# Shaping a nanobody interface against the InsI transposase

The target was the integrase catalytic domain of transposase InsI for insertion sequence element IS30D, from Escherichia coli.

Target sequence: VNGTPIHERSRNIDNRRSLGHWEGDLVSGTKNSHIATLVDRKSRYTIILRLRGKDSVSVNQALTDKFLSLPSELRKSLTWDRGMELARHLEFTVSTGVKVYFCDPQSPWQRGTNENTNGLIRQYFPKKTCLAQYTQHELDLVAAQLNNRPRKTLKFKTPKEIIERGV

Starting nanobody (VHH), numbered sequentially along the chain: EVQLVESGGGVVQPGGSLRLSCAASGFTFSDHVMSWVRQAPGKGPEWVSSIGRGGSLKMYADSVKGRFTISRDNSKNTLYLQMNSLRPEDTALYYCAKDLIGGRNFDRSSQGTLVTVSS

All structures and outcomes here are computed predictions, with no measured affinities behind them.

## Around the target's 137–145 helix

Tyrosine in place of the binder's Ile101 left the ranking about level, so the starting design remained the current lead. Both side chains lay against target His137 and Leu141. The position apparently had room for an aromatic ring, but the ring picked up no new partner.

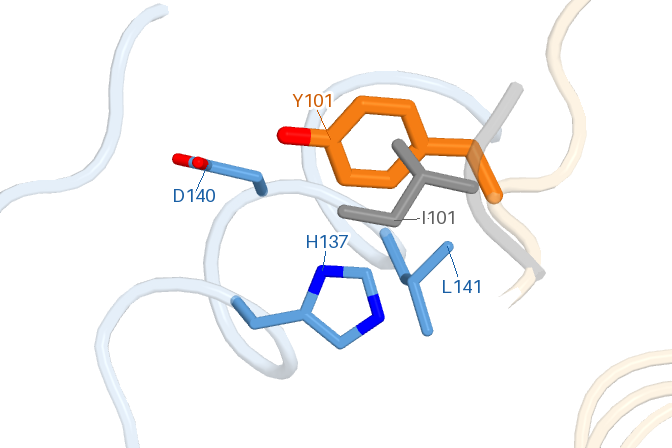
Tyrosine (orange) in place of binder Ile101 (gray), with target His137, Asp140 and Leu141 in blue. Throughout, dashed lines are the polar contacts of just the one model drawn; the text goes by what most predictions agree on, which may be fewer bonds.

Tryptophan in place of Leu57, with serine in place of Met59, brought a large predicted loss. Leu57 had nestled among target Tyr124, Phe125, Tyr134, Glu138 and Val142, while Met59 covered Leu141, Val142 and Gln145. The variant had no reliable placement on the target. Tryptophan may have crowded this largely hydrophobic patch, or serine may have left it uncovered.

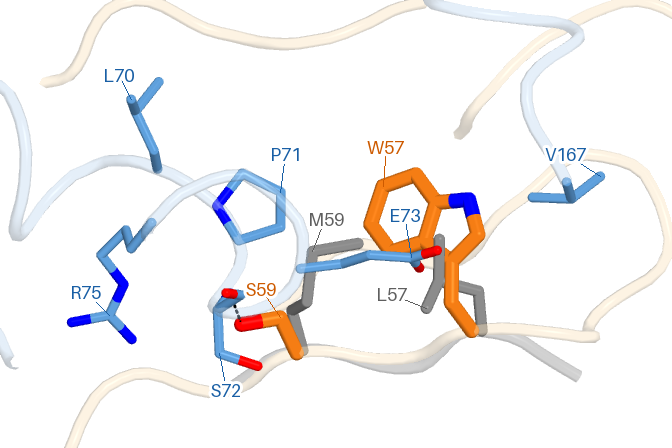
Tryptophan at binder position 57 and serine at 59, with target Leu70, Pro71 and Arg75.

A variant with leucine in place of Val33 and isoleucine in place of Ser56 ranked far lower. Val33 had sat against target His137, Glu138 and Leu141, and Ser56 had hydrogen-bonded to target Tyr134. No convincing binding mode remained. Leucine needs more room than valine and isoleucine lacks a hydroxyl, so either could have been responsible.

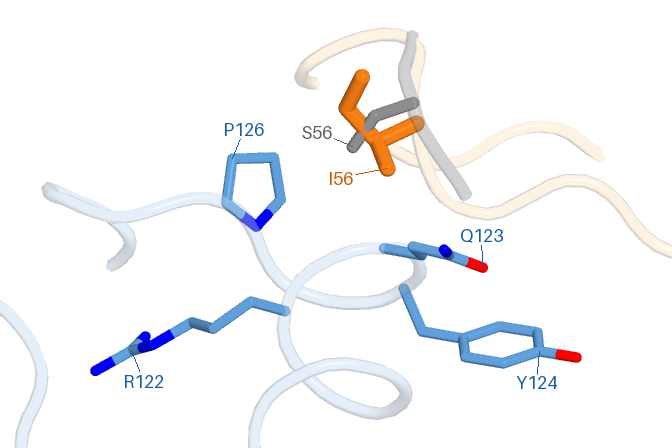
Isoleucine at binder position 56, with target Arg122, Gln123, Tyr124 and Pro126.

## Facing target Tyr134 and Glu138

Glutamine in place of Arg53 gave a large predicted loss by itself. Arginine had formed a salt bridge with target Glu138, hydrogen-bonded to the backbone of target Gln133 and rested against Thr135 and Glu138. Its own backbone also bonded to Glu138. Glutamine is shorter and neutral, and with it the binder's placement became uncertain, suggesting that arginine's charge, reach or both anchored the interface.

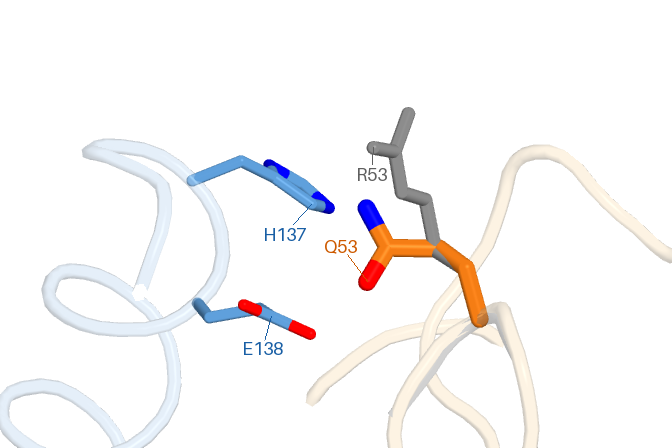
Glutamine at binder position 53, with target His137 and Glu138.

Tyrosine in place of Val33, phenylalanine in place of Ser56 and methionine in place of Leu57 together ranked far lower. The original residues had met the target's helix, its Tyr134 and the neighbouring aromatic patch, whereas the variant found no dependable fit. Two rings replacing small side chains may have overfilled the interface, although methionine's share could not be separated.

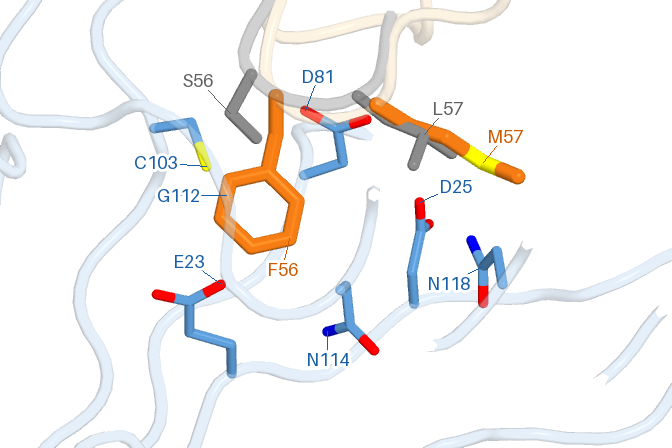
Phenylalanine at binder position 56 and methionine at 57, with target Glu23, Asp25 and Asp81.

## Facing target His137 and Leu141

The combination of leucine in place of Val33, threonine in place of Met59 and glutamine in place of Leu100 produced a large predicted loss. Val33 and Met59 had both pressed on target Leu141, while Leu100 only grazed it and His137. The new complex was too uncertain to interpret. Short, branched threonine plausibly could not span the surface that methionine had covered, and leucine may again have been too large.

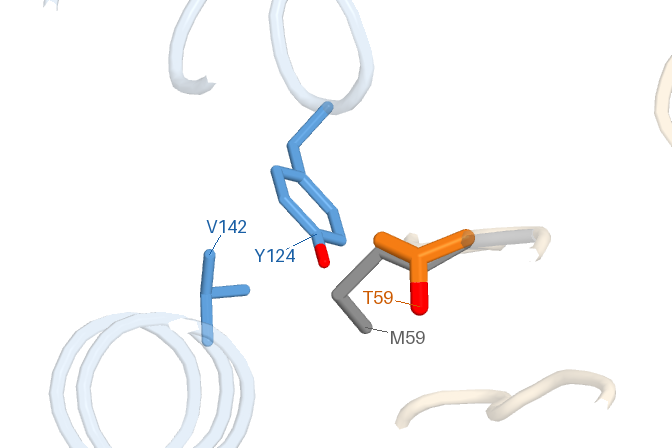
Threonine at binder position 59, with target Tyr124 and Val142.

With histidine in place of Val33, histidine in place of Asp99 and leucine in place of Gly102, the binder ranked far lower. Asp99 had only brushed target His137, and Gly102 target Leu141, so Val33 was the most engaged of the three. No clear binding mode emerged. All three mutations added bulk opposite the same helix, which may have prevented a close approach.

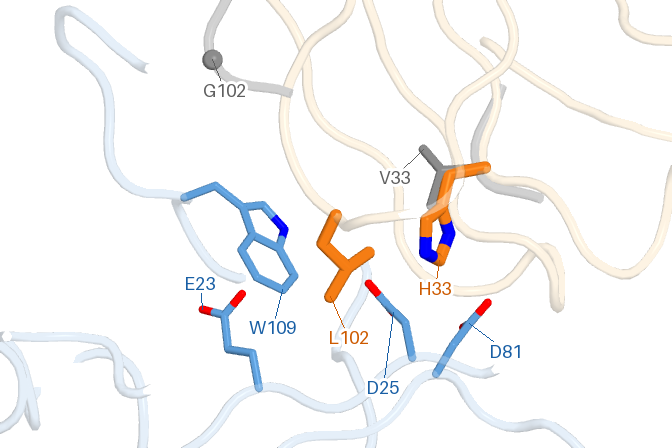
Histidine at binder position 33 and leucine at 102, with target Glu23, Asp25, Asp81 and Trp109.

Prolines in place of Ile101 and Asn105 led to a large predicted loss. Ile101 had leaned on target His137 and Leu141, whereas Asn105 had no lasting partner. The variant could not be placed with confidence. Proline restricts the backbone and removes its amide hydrogen, so either mutation might have distorted the nanobody's third binding loop, CDR3.

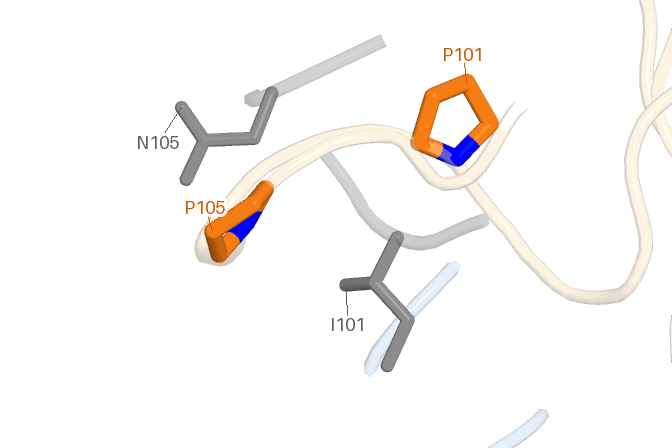
Prolines at binder positions 101 and 105, with no target residue near enough to draw.

## Across target Tyr134, Leu141 and Val142

Methionine in place of Leu57, paired with glutamine in place of Met59, ranked far lower. The original pair had covered a stretch from target Tyr124 to Gln145, sharing Val142, and the variant had no well-defined position. Methionine kept the hydrophobic character but changed the shape, while glutamine introduced a polar amide.

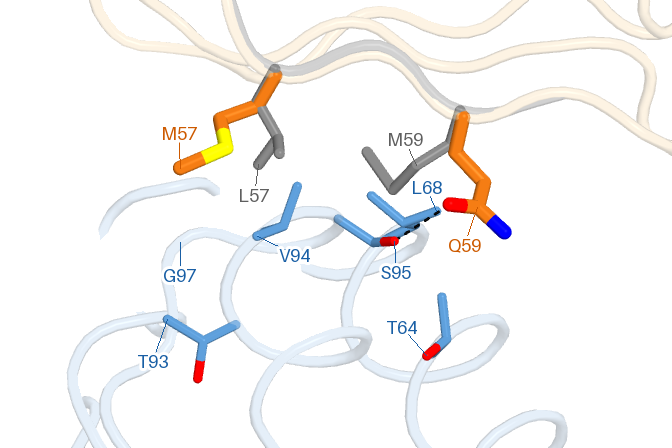
Methionine at binder position 57 and glutamine at 59, with target Thr64, Leu68 and Val94.

Isoleucine in place of Ser56, serine in place of Leu100 and tryptophan in place of Gly102 amounted to a large predicted loss. Ser56 had supplied a hydrogen bond to target Tyr134, while the other two lay at the fringe of the helix. No trustworthy complex was obtained. Losing the hydroxyl at 56 or forcing a large ring into a glycine position could each have contributed.

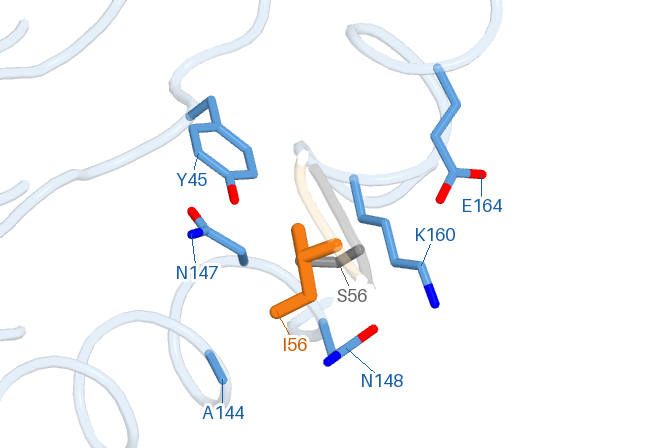
Isoleucine at binder position 56, with target Tyr45, Ala144, Asn147 and Asn148.

Glutamine in place of Met59, this time alone, ranked far lower. Methionine's packing against target Leu141, Val142 and Gln145 gave way to an unreliable placement. The two side chains are similar in length, so the likely problem was burying a polar amide against leucine and valine. This mutation could have sufficed to sink the earlier pair, leaving the effect of methionine at 57 unresolved.

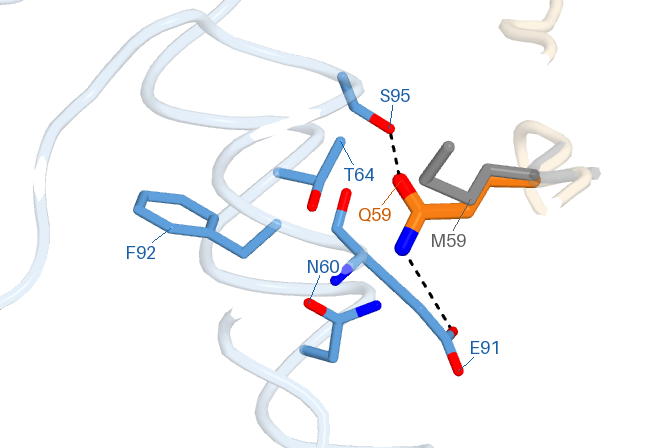
Glutamine at binder position 59, with target Asn60, Thr64, Glu91 and Phe92.

## CDR3 along the target helix

Proline in place of Gly102 gave a predicted gain, and this variant became the current lead. Glycine had scarcely reached target Leu141, but the proline ring settled against both Leu141 and Ala144. A compact nonpolar ring suits that surface, and it may also have stiffened the loop in a useful shape. The contrast with the prolines at 101 and 105 suggested that the site of a restraint mattered.

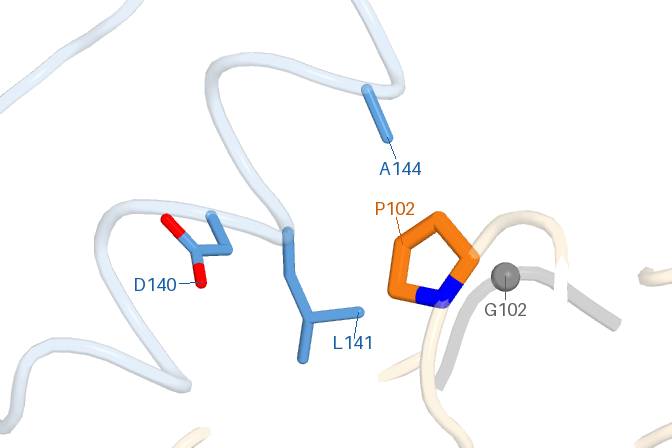
Proline at binder position 102, with target Asp140, Leu141 and Ala144.

On the Pro102 background, isoleucine in place of Lys58, serine in place of Asp99 and tyrosine in place of Leu100 ranked far lower. In the current lead, Asp99 lay against target His137 and the backbone of Leu100 hydrogen-bonded to it, while Lys58 merely skimmed target Tyr124. The variant lacked a credible binding mode. Tyrosine retains the backbone groups, so any harm from it more likely came through bulk or loop shape.

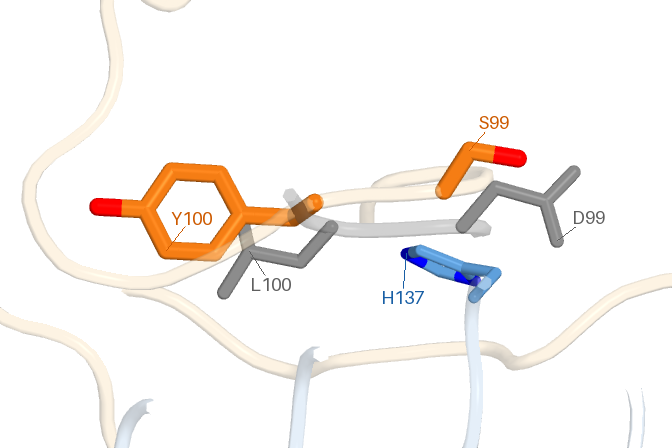
Serine at binder position 99 and tyrosine at 100, with target His137.

## The target's 133–135 loop and the adjoining helix

Tyrosine in place of Arg53, together with arginine in place of Pro102, caused a large predicted loss. Arg53 had provided the salt bridge to target Glu138, and Pro102 the nonpolar contact with target Leu141 and Ala144. The binder's orientation became uncertain. Like glutamine before it, tyrosine offered no positive charge at 53, though the second mutation prevented a clean attribution.

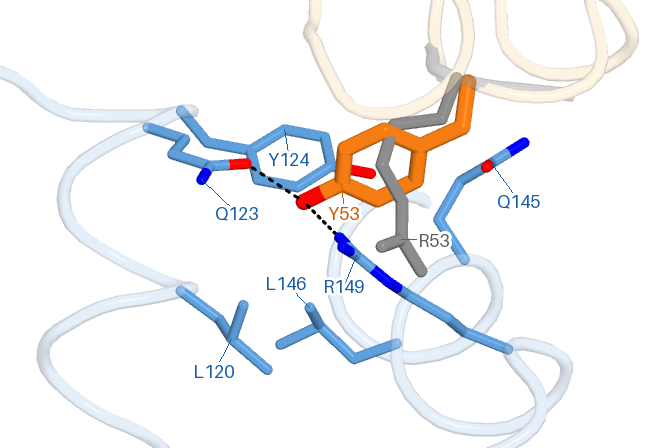
Tyrosine at binder position 53, with target Gln123, Tyr124, Gln145 and Arg149.

A variant with asparagine in place of Ser56, tyrosine in place of Ile101 and arginine in place of Asn105 ranked higher, and all three joined Pro102 in the current lead. Ser56 had by then only grazed target Tyr134, and asparagine lightly touched Gln133 and Tyr134. Position 101 kept its contact with target His137, and 105 still had no stable partner. Elsewhere, binder Leu57 regained target Phe125, while the backbone of binder Tyr60 lost its hydrogen bond to target Gln145. These small shifts did not clearly explain the gain.

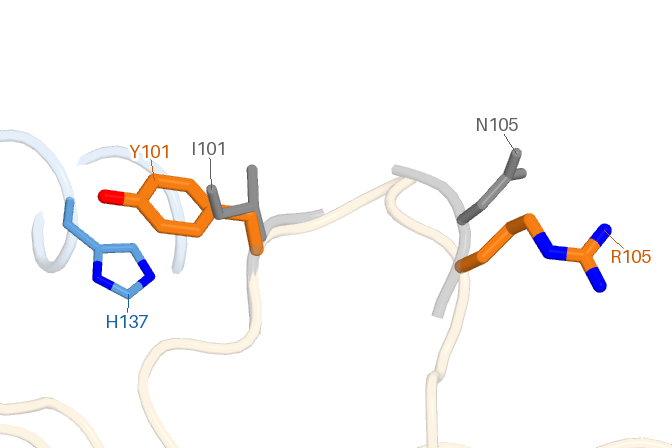
Tyrosine at binder position 101 and arginine at 105, with target His137.

Asparagine in place of Val33, histidine in place of Gly52 and asparagine in place of Pro102 resulted in a large predicted loss. Val33 and Pro102 had both covered target Leu141, and Gly52 had lain just within reach of target Glu138. No dependable arrangement remained. Polar amides probably suited the leucine poorly, and there may have been no space for histidine.

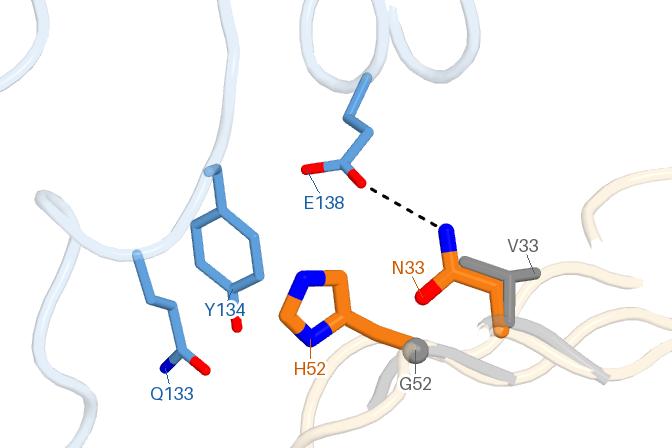
Asparagine at binder position 33 and histidine at 52, with target Gln133, Tyr134 and Glu138.

With threonine in place of Val33, tyrosine in place of Leu57 and phenylalanine in place of Met59, the design ranked far lower. The original trio had formed the nonpolar centre of the interface, over target Tyr124, Phe125, Leu141 and Val142, and the variant could not be reliably positioned. Threonine kept valine's size but added polarity, and the rigid rings may have fitted less well than the aliphatic chains.

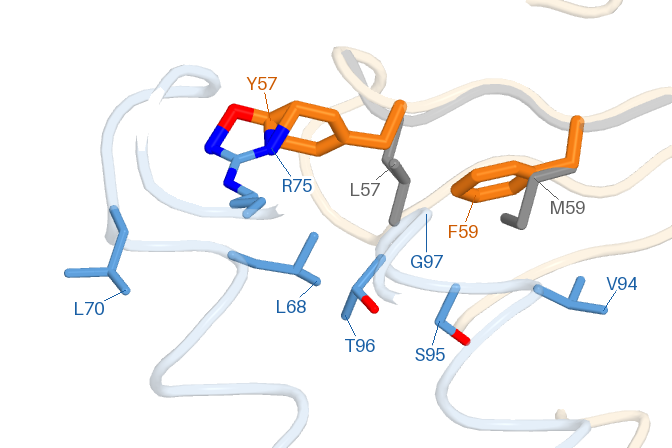
Tyrosine at binder position 57 and phenylalanine at 59, with target Leu68, Leu70, Arg75 and Val94.

Leucine in place of Gly54, with lysine in place of Leu100, brought a predicted gain, and both were kept. Leu54 rested against target Gln133, where glycine had made no lasting contact. Lys100 had no steady partner, giving up the backbone hydrogen bond to target His137, but binder Asp99 now bonded to that histidine. Binder Asn56 gained a hydrogen bond to target Tyr134 and Arg53 packed against target Glu138, while Pro102 lost its packing with target Leu141 and Ala144. The benefit may have come from this broader resettling, and neither mutation could be credited alone.

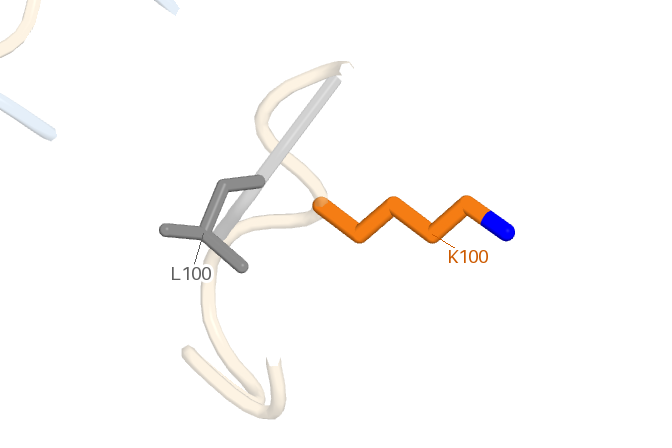
Lysine at binder position 100, with no target residue near enough to draw.

## The interface as a whole

That variant was the best overall, carrying Leu54, Asn56, Lys100, Tyr101, Pro102 and Arg105. It ranked far higher than the start, and its interface was predicted with moderate confidence.

Final sequence: EVQLVESGGGVVQPGGSLRLSCAASGFTFSDHVMSWVRQAPGKGPEWVSSIGRLGNLKMYADSVKGRFTISRDNSKNTLYLQMNSLRPEDTALYYCAKDKYPGRRFDRSSQGTLVTVSS

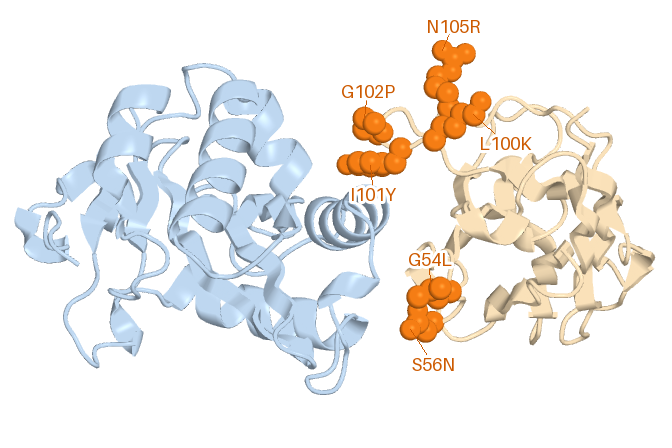
The final complex, with the target pale blue, the binder pale orange and side chains that differ from the start as orange spheres.

The predictions favored a nonpolar centre of moderately sized side chains: binder Val33 against target His137, Glu138 and Leu141, Leu57 in the patch around target Tyr124, Phe125 and Tyr134, and Met59 across target Leu141 and Gln145. Beside it, they favored a long, positive residue at 53 to pair with target Glu138. Single mutations supported Arg53 and Met59 directly, whereas the case for Val33 and Leu57 rested on contacts and combined mutations.

The predicted gains came around the rim. In the best design, Leu54 and the small, polar Asn56 met target Gln133 and Tyr134, and Asp99 hydrogen-bonded to target His137. The ring of Tyr101 covered target Asp140, Leu141 and Ala144, next to Pro102, the only mutation to give a gain on its own. The predictions disfavored neutral replacements for Arg53, polar residues at 59, and combinations that added bulk or polarity to the nonpolar centre.